Reading an antibody interface on the UPF0102 protein HN659_05780

The antibody Fv studied here covers two neighbouring features of the UPF0102 protein HN659_05780 from Gammaproteobacteria: the face of a helix, and a strand running into a loop.

Target sequence: MTTQEAGRQAEARAENFLLKKGFSTVNRNYSWKTGEIDLIMEKKDLLVFVEVRLRQNSDYGSGADSVTYSKQTKIINTAKRYLQTSGHKWKSYRFDVVSIGKQIDWIPGAFTLD

Starting design: VH: DVQLQESGPSLVKPSQTLSLTCSVTGDSVSRHFWSWIRKFPGNRLEYMGYVEKEGNAYYNPSLKSRISITRDTSKNQYYLDLNSVTTEDTATYYCANLPDGYWGQGTLVTVSA VL: DIVLTQSPATLSVTPGNSVSLSCRASQSIRASLHWYQQKSHESPRLLIKYADELESGIPSRFRGRGRGTRFRLSINSVETEDFGMYFCQQSSSPLDTFGGGTKLEIK

Predicted structure:
Amino acid sequence: MTTQEAGRQAEARAENFLLKKGFSTVNRNYSWKTGEIDLIMEKKDLLVFVEVRLRQNSDYGSGADSVTYSKQTKIINTAKRYLQTSGHKWKSYRFDVVSIGKQIDWIPGAFTLD
Amino acid sequence: DVQLQESGPSLVKPSQTLSLTCSVTGDSVSRHFWSWIRKFPGNRLEYMGYVEKEGNAYYNPSLKSRISITRDTSKNQYYLDLNSVTTEDTATYYCANLPDGYWGQGTLVTVSA
Amino acid sequence: DIVLTQSPATLSVTPGNSVSLSCRASQSIRASLHWYQQKSHESPRLLIKYADELESGIPSRFRGRGRGTRFRLSINSVETEDFGMYFCQQSSSPLDTFGGGTKLEIK
């Protein structure tokens, strides 16, 4: 199947995984001029911005699966826009990475604002 | 590929409204963020504002009382209206999509009595 | 407002030599810094986005680096077509801002 279809399936798998961890979906594929956020999930007073990666299984722990500094910047800027316009109050927020492959690798708090 | 083309008057009198059109081909004006930028004599660039995918516009605070950015999706165009111009508004005006690096050719607008 | 300060204002170079242009932001913009070239009577041309991502069709002699508040654009072995104005632009705030530019001219 297409690369685009595989990406959509990976996002659905990541969402279902996090739902089973007790999160609720707030938004999917939120975009602004600064970039895109694959999933926005919440649990109690925690809001989580999730980057979903489709794992190629080529070189574990390599830069191929990591979120580059520029990609982190795009996600952070887009998340700031979301918070500015949402009108909701969360006590804390976090940026997670979910890598989808033969298994699901969840990295809570994979990066921060600074 | 995406192309942008500015059109409108090259000369506007003080106190009048400067009105420009950007015609977009190769993409839909409803899909992206579309900006107006101007370049003053002396090479200073100023970001004037943009219109977003849902049609809301956002403006540089220094221009907010005078500027309007709108679009017409059926014509695949978006527009700049700058009210109450002065000679200090003389500049080359560009329409652009900055995230993807698409710019129009620019149109020089001179404000002169 | 996020102010971008470019230096030097003018840079004279003999073709074949290498140069480096600076852009400093008044507060951290992480990687939200983009570089444009503008030649006389032309539209700005995007060279590099997000500090170090080279745009398609831009020669590899152009390289960007930096993060936070300090950024540089390097041009290895300047060619005659490289002369013109260079601008940095940030997209960290809701409204983008531009630096004052660096003029690259033939020595």

The helix presents Tyr69, Ser70, Gln72, Thr73, Lys74, Ile76, Asn77 and Arg81. The strand contributes Ser31 and Trp32, and the loop Lys33 and Thr34. Binder residues are marked VH or VL, and unmarked residues are the target's. Numbering runs sequentially along each chain, following no antibody scheme. Each design is compared with the template, the best design so far. All structures and binding effects are computed rather than measured, and may be mistaken.

Design 1 combines VH p.Phe33Trp and VL p.Arg30Phe. In CDR-H1, VH Phe33 rests against Trp32 and Lys33. In CDR-L1, VL Arg30 lies along Tyr69, Thr73 and Ile76, hydrogen bonding to Gln72, Thr73 and the Leu113 backbone. For this binder, the pair is predicted to hinder binding. No reliable complex emerges, and either new ring could be responsible.

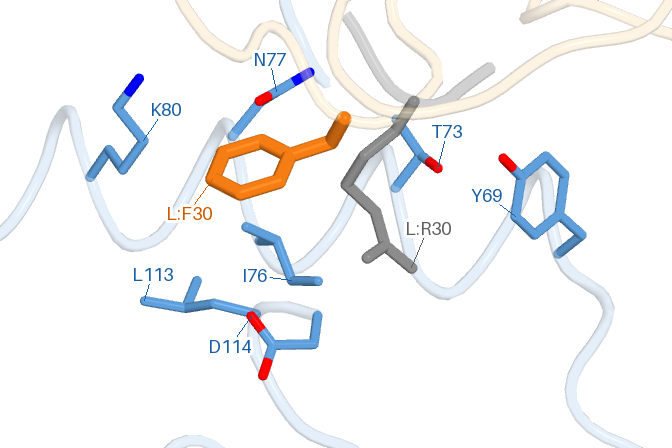
VL p.Arg30Phe near Tyr69, Thr73 and Ile76, with the old side chain gray, the new one orange and target residues blue. These views use one predicted model apiece and draw its polar contacts as dashes; some don't hold up in repeat predictions, and the text doesn't count them.

Design 2 makes VL p.Ile29Gly and VL p.Leu95Thr, at residues that only graze Thr73 and Lys33, respectively. The substitutions reduce predicted affinity for the target. The binding geometry is uncertain, and such faint contacts explain little; the original side chains may support their own loops.

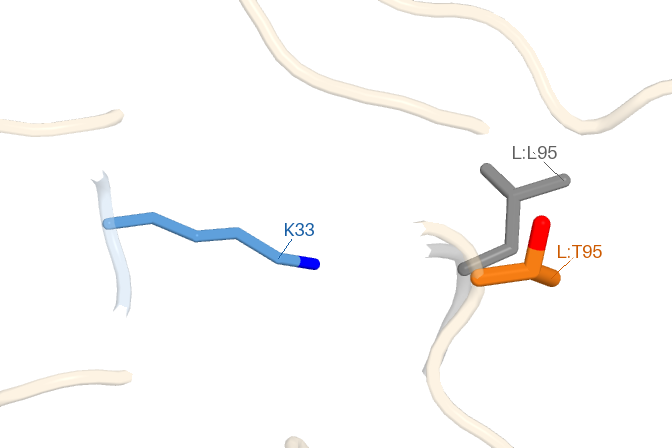
VL p.Leu95Thr beside Lys33.

Design 3 pairs VH p.Phe33Tyr, at the ring against Trp32 and Lys33, with VL p.Ser93Asn, at a CDR-L3 serine that brushes Lys33. Swapped into the template, the changes boost predicted binding, and both are carried forward. VH Tyr33 keeps both contacts, while VL Asn93 meets Trp32 and hydrogen bonds to the Asn77 backbone. VH Tyr50 and VH Glu52 lose touch with Trp32. The longer amide plausibly helps link the target's strand and helix, but neither mutation is tested alone.

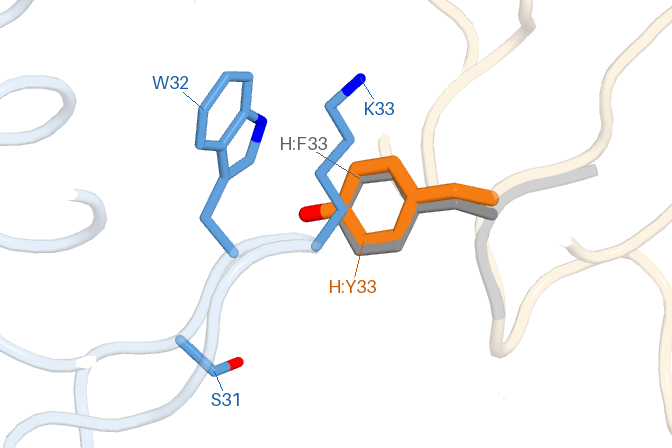
VH p.Phe33Tyr with Ser31, Trp32 and Lys33.

Design 4 introduces VH p.Ser30Thr, where the serine has no lasting target contact, and VL p.Arg30Gly, where the arginine spans Tyr69, Thr73 and Ile76. For this binder, the pair is expected to hinder binding severely. The model cannot place the Fv reliably. Glycine removes a whole side chain from the helix face, making it the likelier culprit.

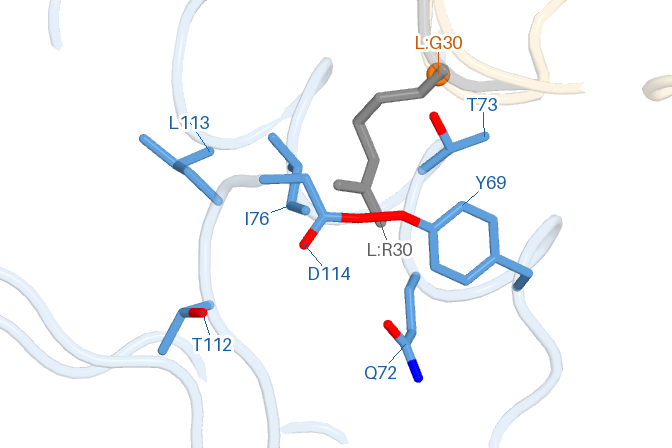
VL p.Arg30Gly near Tyr69, Thr73, Ile76 and Leu113.

Design 5 tests VL p.Ser32Asn alone, replacing a serine that hydrogen bonds to Asn77. The substitution reduces computed affinity, and the complex is left unresolved. Asparagine can also hydrogen bond, so the site may need the short reach of a hydroxyl.

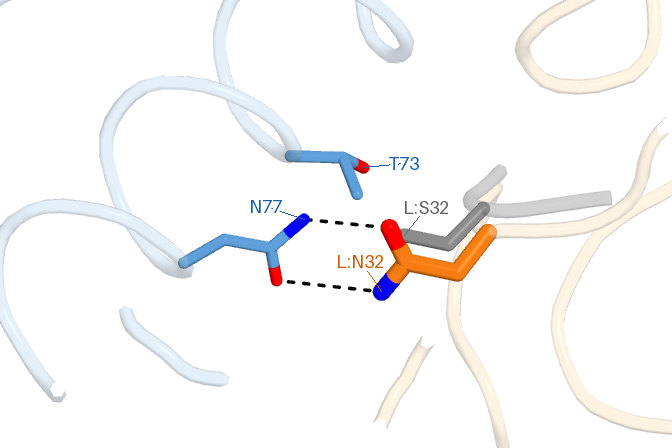
VL p.Ser32Asn beside Thr73 and Asn77.

Design 6 makes VL p.Arg30His, at the arginine that covers the helix and bonds to Thr73 and the Leu113 backbone. Swapped into the template, the change greatly impairs predicted binding. No dependable contacts can be read, but a short, rigid ring probably cannot follow the surface as a flexible chain does.

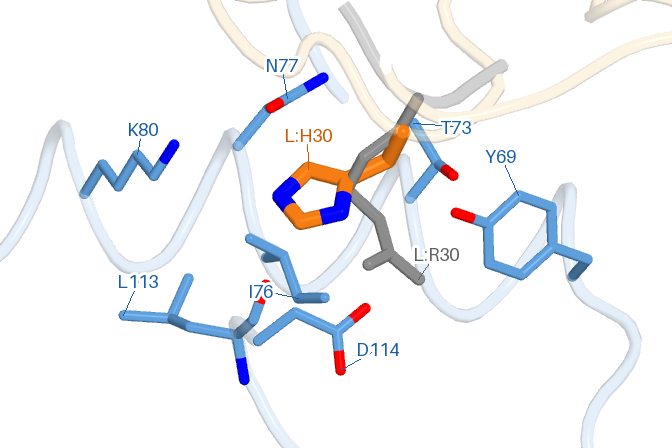
VL p.Arg30His near Tyr69, Thr73, Ile76 and Leu113.

Design 7 joins VH p.Tyr33Leu to VL p.Tyr50His. The first tyrosine lies against Trp32 and Lys33, and the second, in CDR-L2, against Lys74. For this binder, the pair is predicted to hinder binding strongly, with no trustworthy structure. Broad aromatic faces suit the carbon chain of lysine, and shrinking either one could account for the loss.

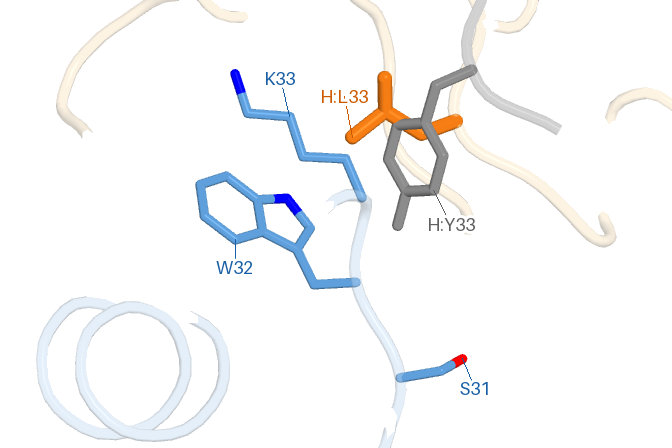
VH p.Tyr33Leu with Ser31, Trp32 and Lys33.

Design 8 changes only the ring against Trp32 and Lys33, through VH p.Tyr33Arg. The substitution sharply reduces modelled affinity. The placement is uncertain, but arginine gives up the ring and brings positive charge near Lys33, both plausible penalties.

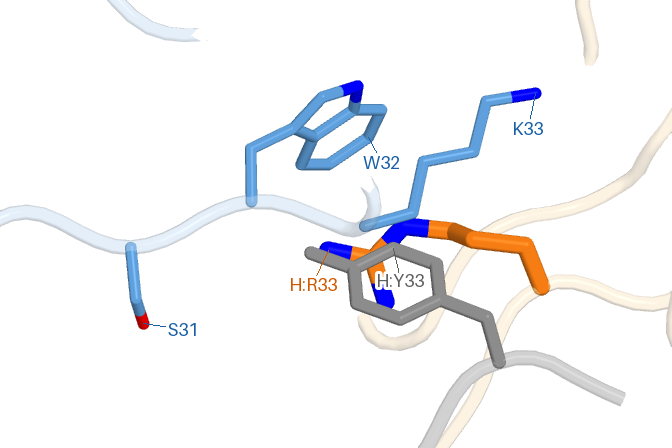
VH p.Tyr33Arg with Ser31, Trp32 and Lys33.

Design 9 combines VH p.Pro99Glu and VL p.Ala31Trp. The CDR-H3 proline just reaches Lys33, while the alanine nestles against Tyr69, Ser70 and Thr73, its backbone hydrogen bonding to Thr73. Swapped into the template, the changes badly impair predicted binding, and no convincing complex forms. Tryptophan probably overfills the space, although losing the proline could also loosen CDR-H3.

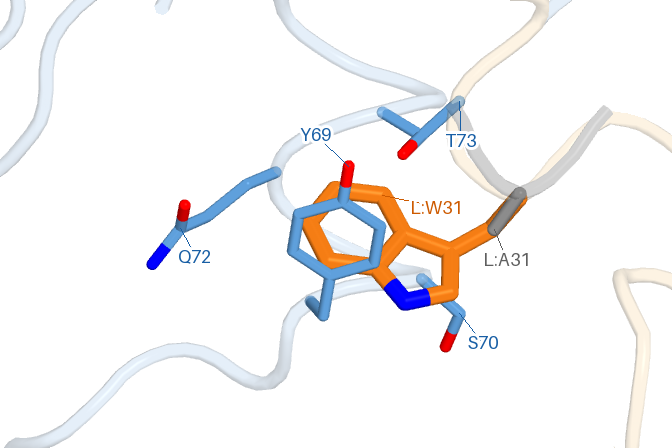
VL p.Ala31Trp, laid onto the earlier design's pose, with Tyr69, Ser70, Gln72 and Thr73.

Design 10 makes VL p.Arg30Tyr, at the arginine along the helix, and VL p.Ser91Asn, at a serine on the fringe of Thr34 and Asn77. For this binder, the pair is computed to hinder binding. Its contacts cannot be assigned. Another ring at VL 30 may fit poorly, but the asparagine could contribute.

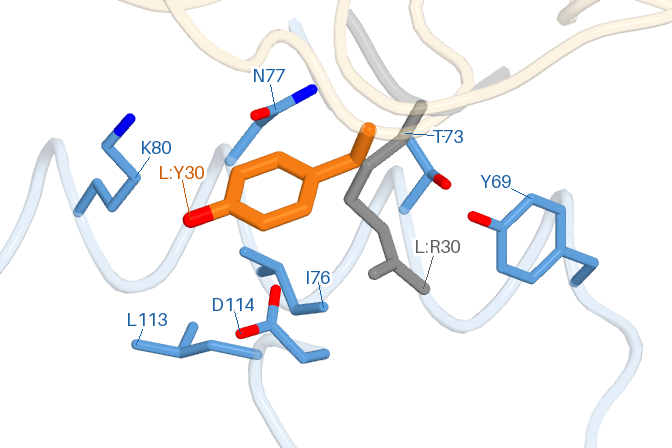
VL p.Arg30Tyr near Tyr69, Thr73, Ile76 and Leu113.

Design 11 tries VL p.Ser91Phe, at the same serine that skims Thr34 and Asn77. The substitution lowers predicted affinity. Phenylalanine makes the same marginal contacts, so these do not explain the loss; its bulk may crowd the binder itself.

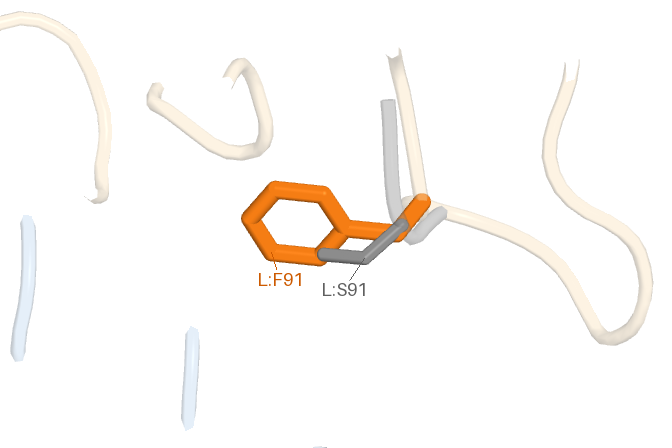
VL p.Ser91Phe, with no target residue close enough to be drawn.

Design 12 pairs VL p.Arg30Ile with VL p.Tyr50Ala, replacing side chains that cover Tyr69, Thr73 and Ile76 and, in the tyrosine's case, Lys74. Swapped into the template, the changes are expected to impair binding heavily. The Fv finds no clear position. Branched isoleucine may lack reach, and alanine would leave Lys74 uncovered; their effects cannot be separated.

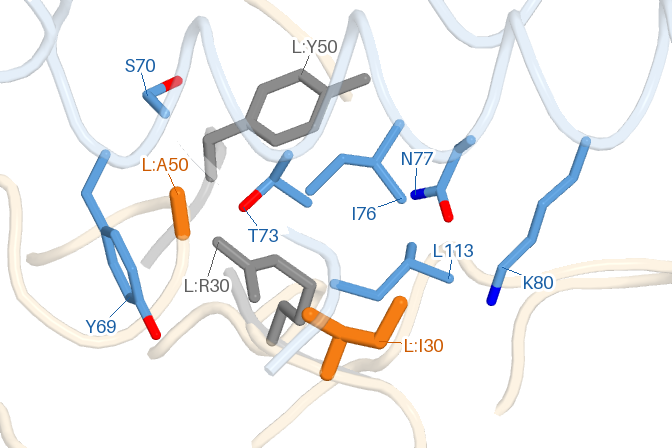
VL p.Arg30Ile and VL p.Tyr50Ala near Tyr69, Ser70, Thr73 and Ile76.

Design 13 revisits VL p.Arg30Phe, now alone, at the arginine lying over Tyr69, Thr73 and Ile76. For this binder, the mutation greatly hinders predicted binding, again without a reliable structure. Hydrophobicity alone seems insufficient here, and the ring could explain design 1 without any fault in its tryptophan.

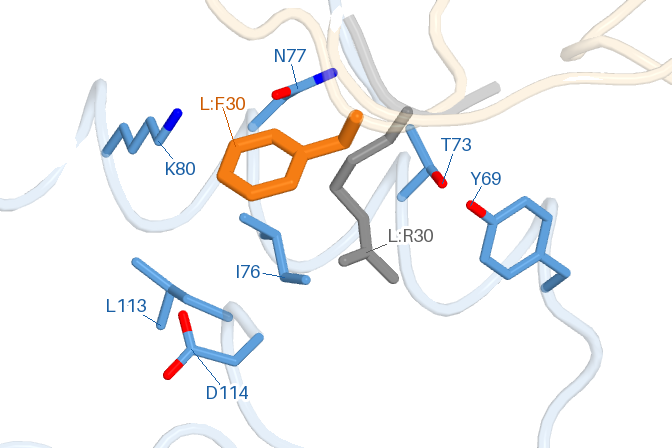
VL p.Arg30Phe near Tyr69, Thr73, Ile76 and Leu113.

Design 14 combines VL p.Arg30Asn, at that same helix contact, with VL p.Glu53Tyr. The CDR-L2 glutamate hydrogen bonds to Ser70 and forms a salt bridge with Lys74. The substitutions cut computed affinity steeply, leaving the geometry in doubt. Asparagine is probably too short to span the helix face, and tyrosine cannot supply the glutamate's charge.

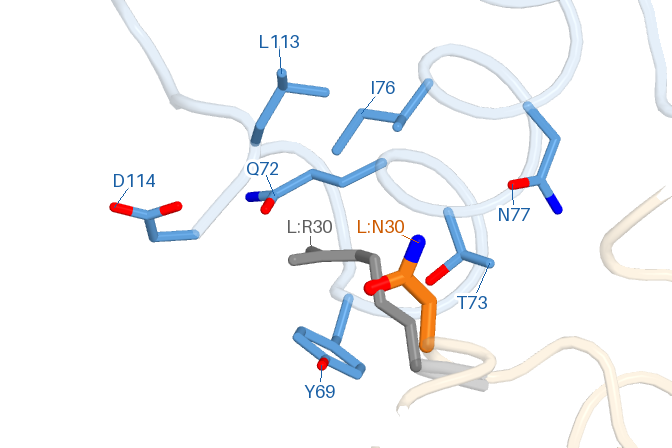
VL p.Arg30Asn, laid onto the earlier design's pose, near Tyr69, Gln72, Thr73 and Ile76.

Design 15 makes VH p.Tyr58Glu, at a CDR-H2 tyrosine that hydrogen bonds to Arg81. Swapped into the template, the change boosts predicted binding and is kept. VH Glu58 forms a salt bridge with Arg81, while VH Tyr50 loses contact with Lys33. Giving the arginine an oppositely charged partner is the likely benefit, and here a single mutation earns the credit.

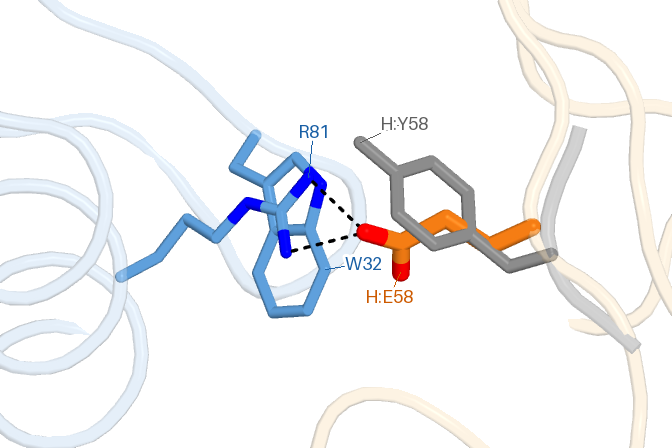
VH p.Tyr58Glu with Trp32 and Arg81.

Design 16 pairs VL p.Arg30Met with VL p.Pro94Ala. In this template the arginine covers its usual patch and bonds to Gln72, Thr73 and the Leu113 backbone; the proline touches Trp32, and its backbone bonds to Lys33. For this binder, the pair is predicted to help binding greatly, and both mutations are kept. VL Met30 still covers Tyr69, Thr73 and Ile76, and VL Ala94 still touches Trp32, but neither retains those hydrogen bonds. VH Tyr50 gains a hydrogen bond to Trp32 and regains Lys33, while VL Tyr50 picks up Ser70 as VL Ala31 loses it. Methionine shares arginine's long, unbranched shape, suggesting that shape matters more here than charge. Alanine may let CDR-L3 settle differently, and either mutation could drive the gain.

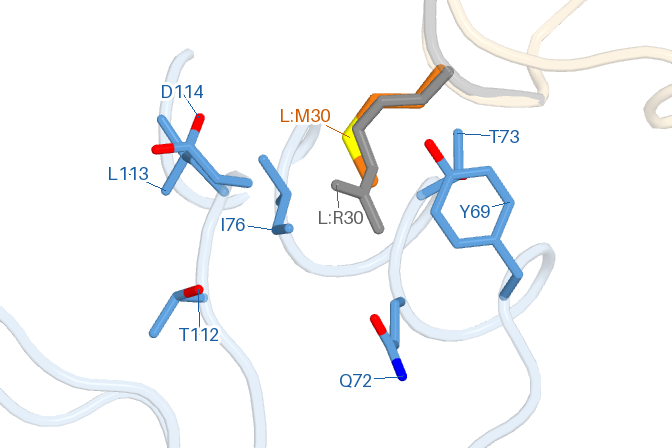
VL p.Arg30Met near Tyr69, Gln72, Thr73, Ile76 and Leu113.

Design 16 is the best overall, with a confidently modelled interface and far better predicted binding than the start. It carries VH p.Phe33Tyr, VH p.Tyr58Glu, VL p.Arg30Met, VL p.Ser93Asn and VL p.Pro94Ala.

Final design: VH: DVQLQESGPSLVKPSQTLSLTCSVTGDSVSRHYWSWIRKFPGNRLEYMGYVEKEGNAEYNPSLKSRISITRDTSKNQYYLDLNSVTTEDTATYYCANLPDGYWGQGTLVTVSA VL: DIVLTQSPATLSVTPGNSVSLSCRASQSIMASLHWYQQKSHESPRLLIKYADELESGIPSRFRGRGRGTRFRLSINSVETEDFGMYFCQQSSNALDTFGGGTKLEIK

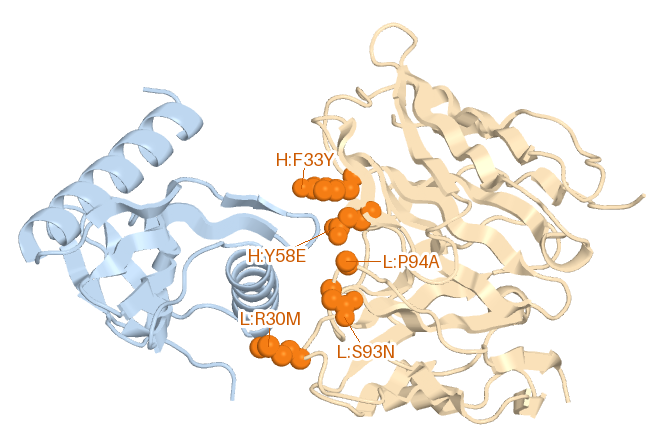
The final complex, target pale blue and binder pale orange, with side chains that differ from the start as orange spheres.

On the target's helix, the predictions favor a long, flexible, unbranched side chain at VL 30, across Tyr69, Thr73 and Ile76. Beside it they favor small residues: VL Ala31 against Thr73, and VL Ser32 bonding to Asn77. VL Tyr50 covers Ser70 and Lys74, VL Glu53 bonds to Ser70, and framework VL Arg67 meets Tyr69. Arg81 is best served by an acid at VH 58.

Around Trp32 and Lys33, the predictions favor aromatic rings at VH 33 and VH 50. The final design also has VL Ala94 against Trp32, a backbone hydrogen bond from VL Asn93 to Lys33, and a salt bridge from VL Asp96 to that lysine.

They disfavor rings at VL 30, arginine at VH 33, asparagine at VL 32 and bulk at VL 91. Short or branched residues at VL 30, tryptophan at VL 31 and smaller residues at VL 50 also look best avoided, though that evidence comes only from paired mutations.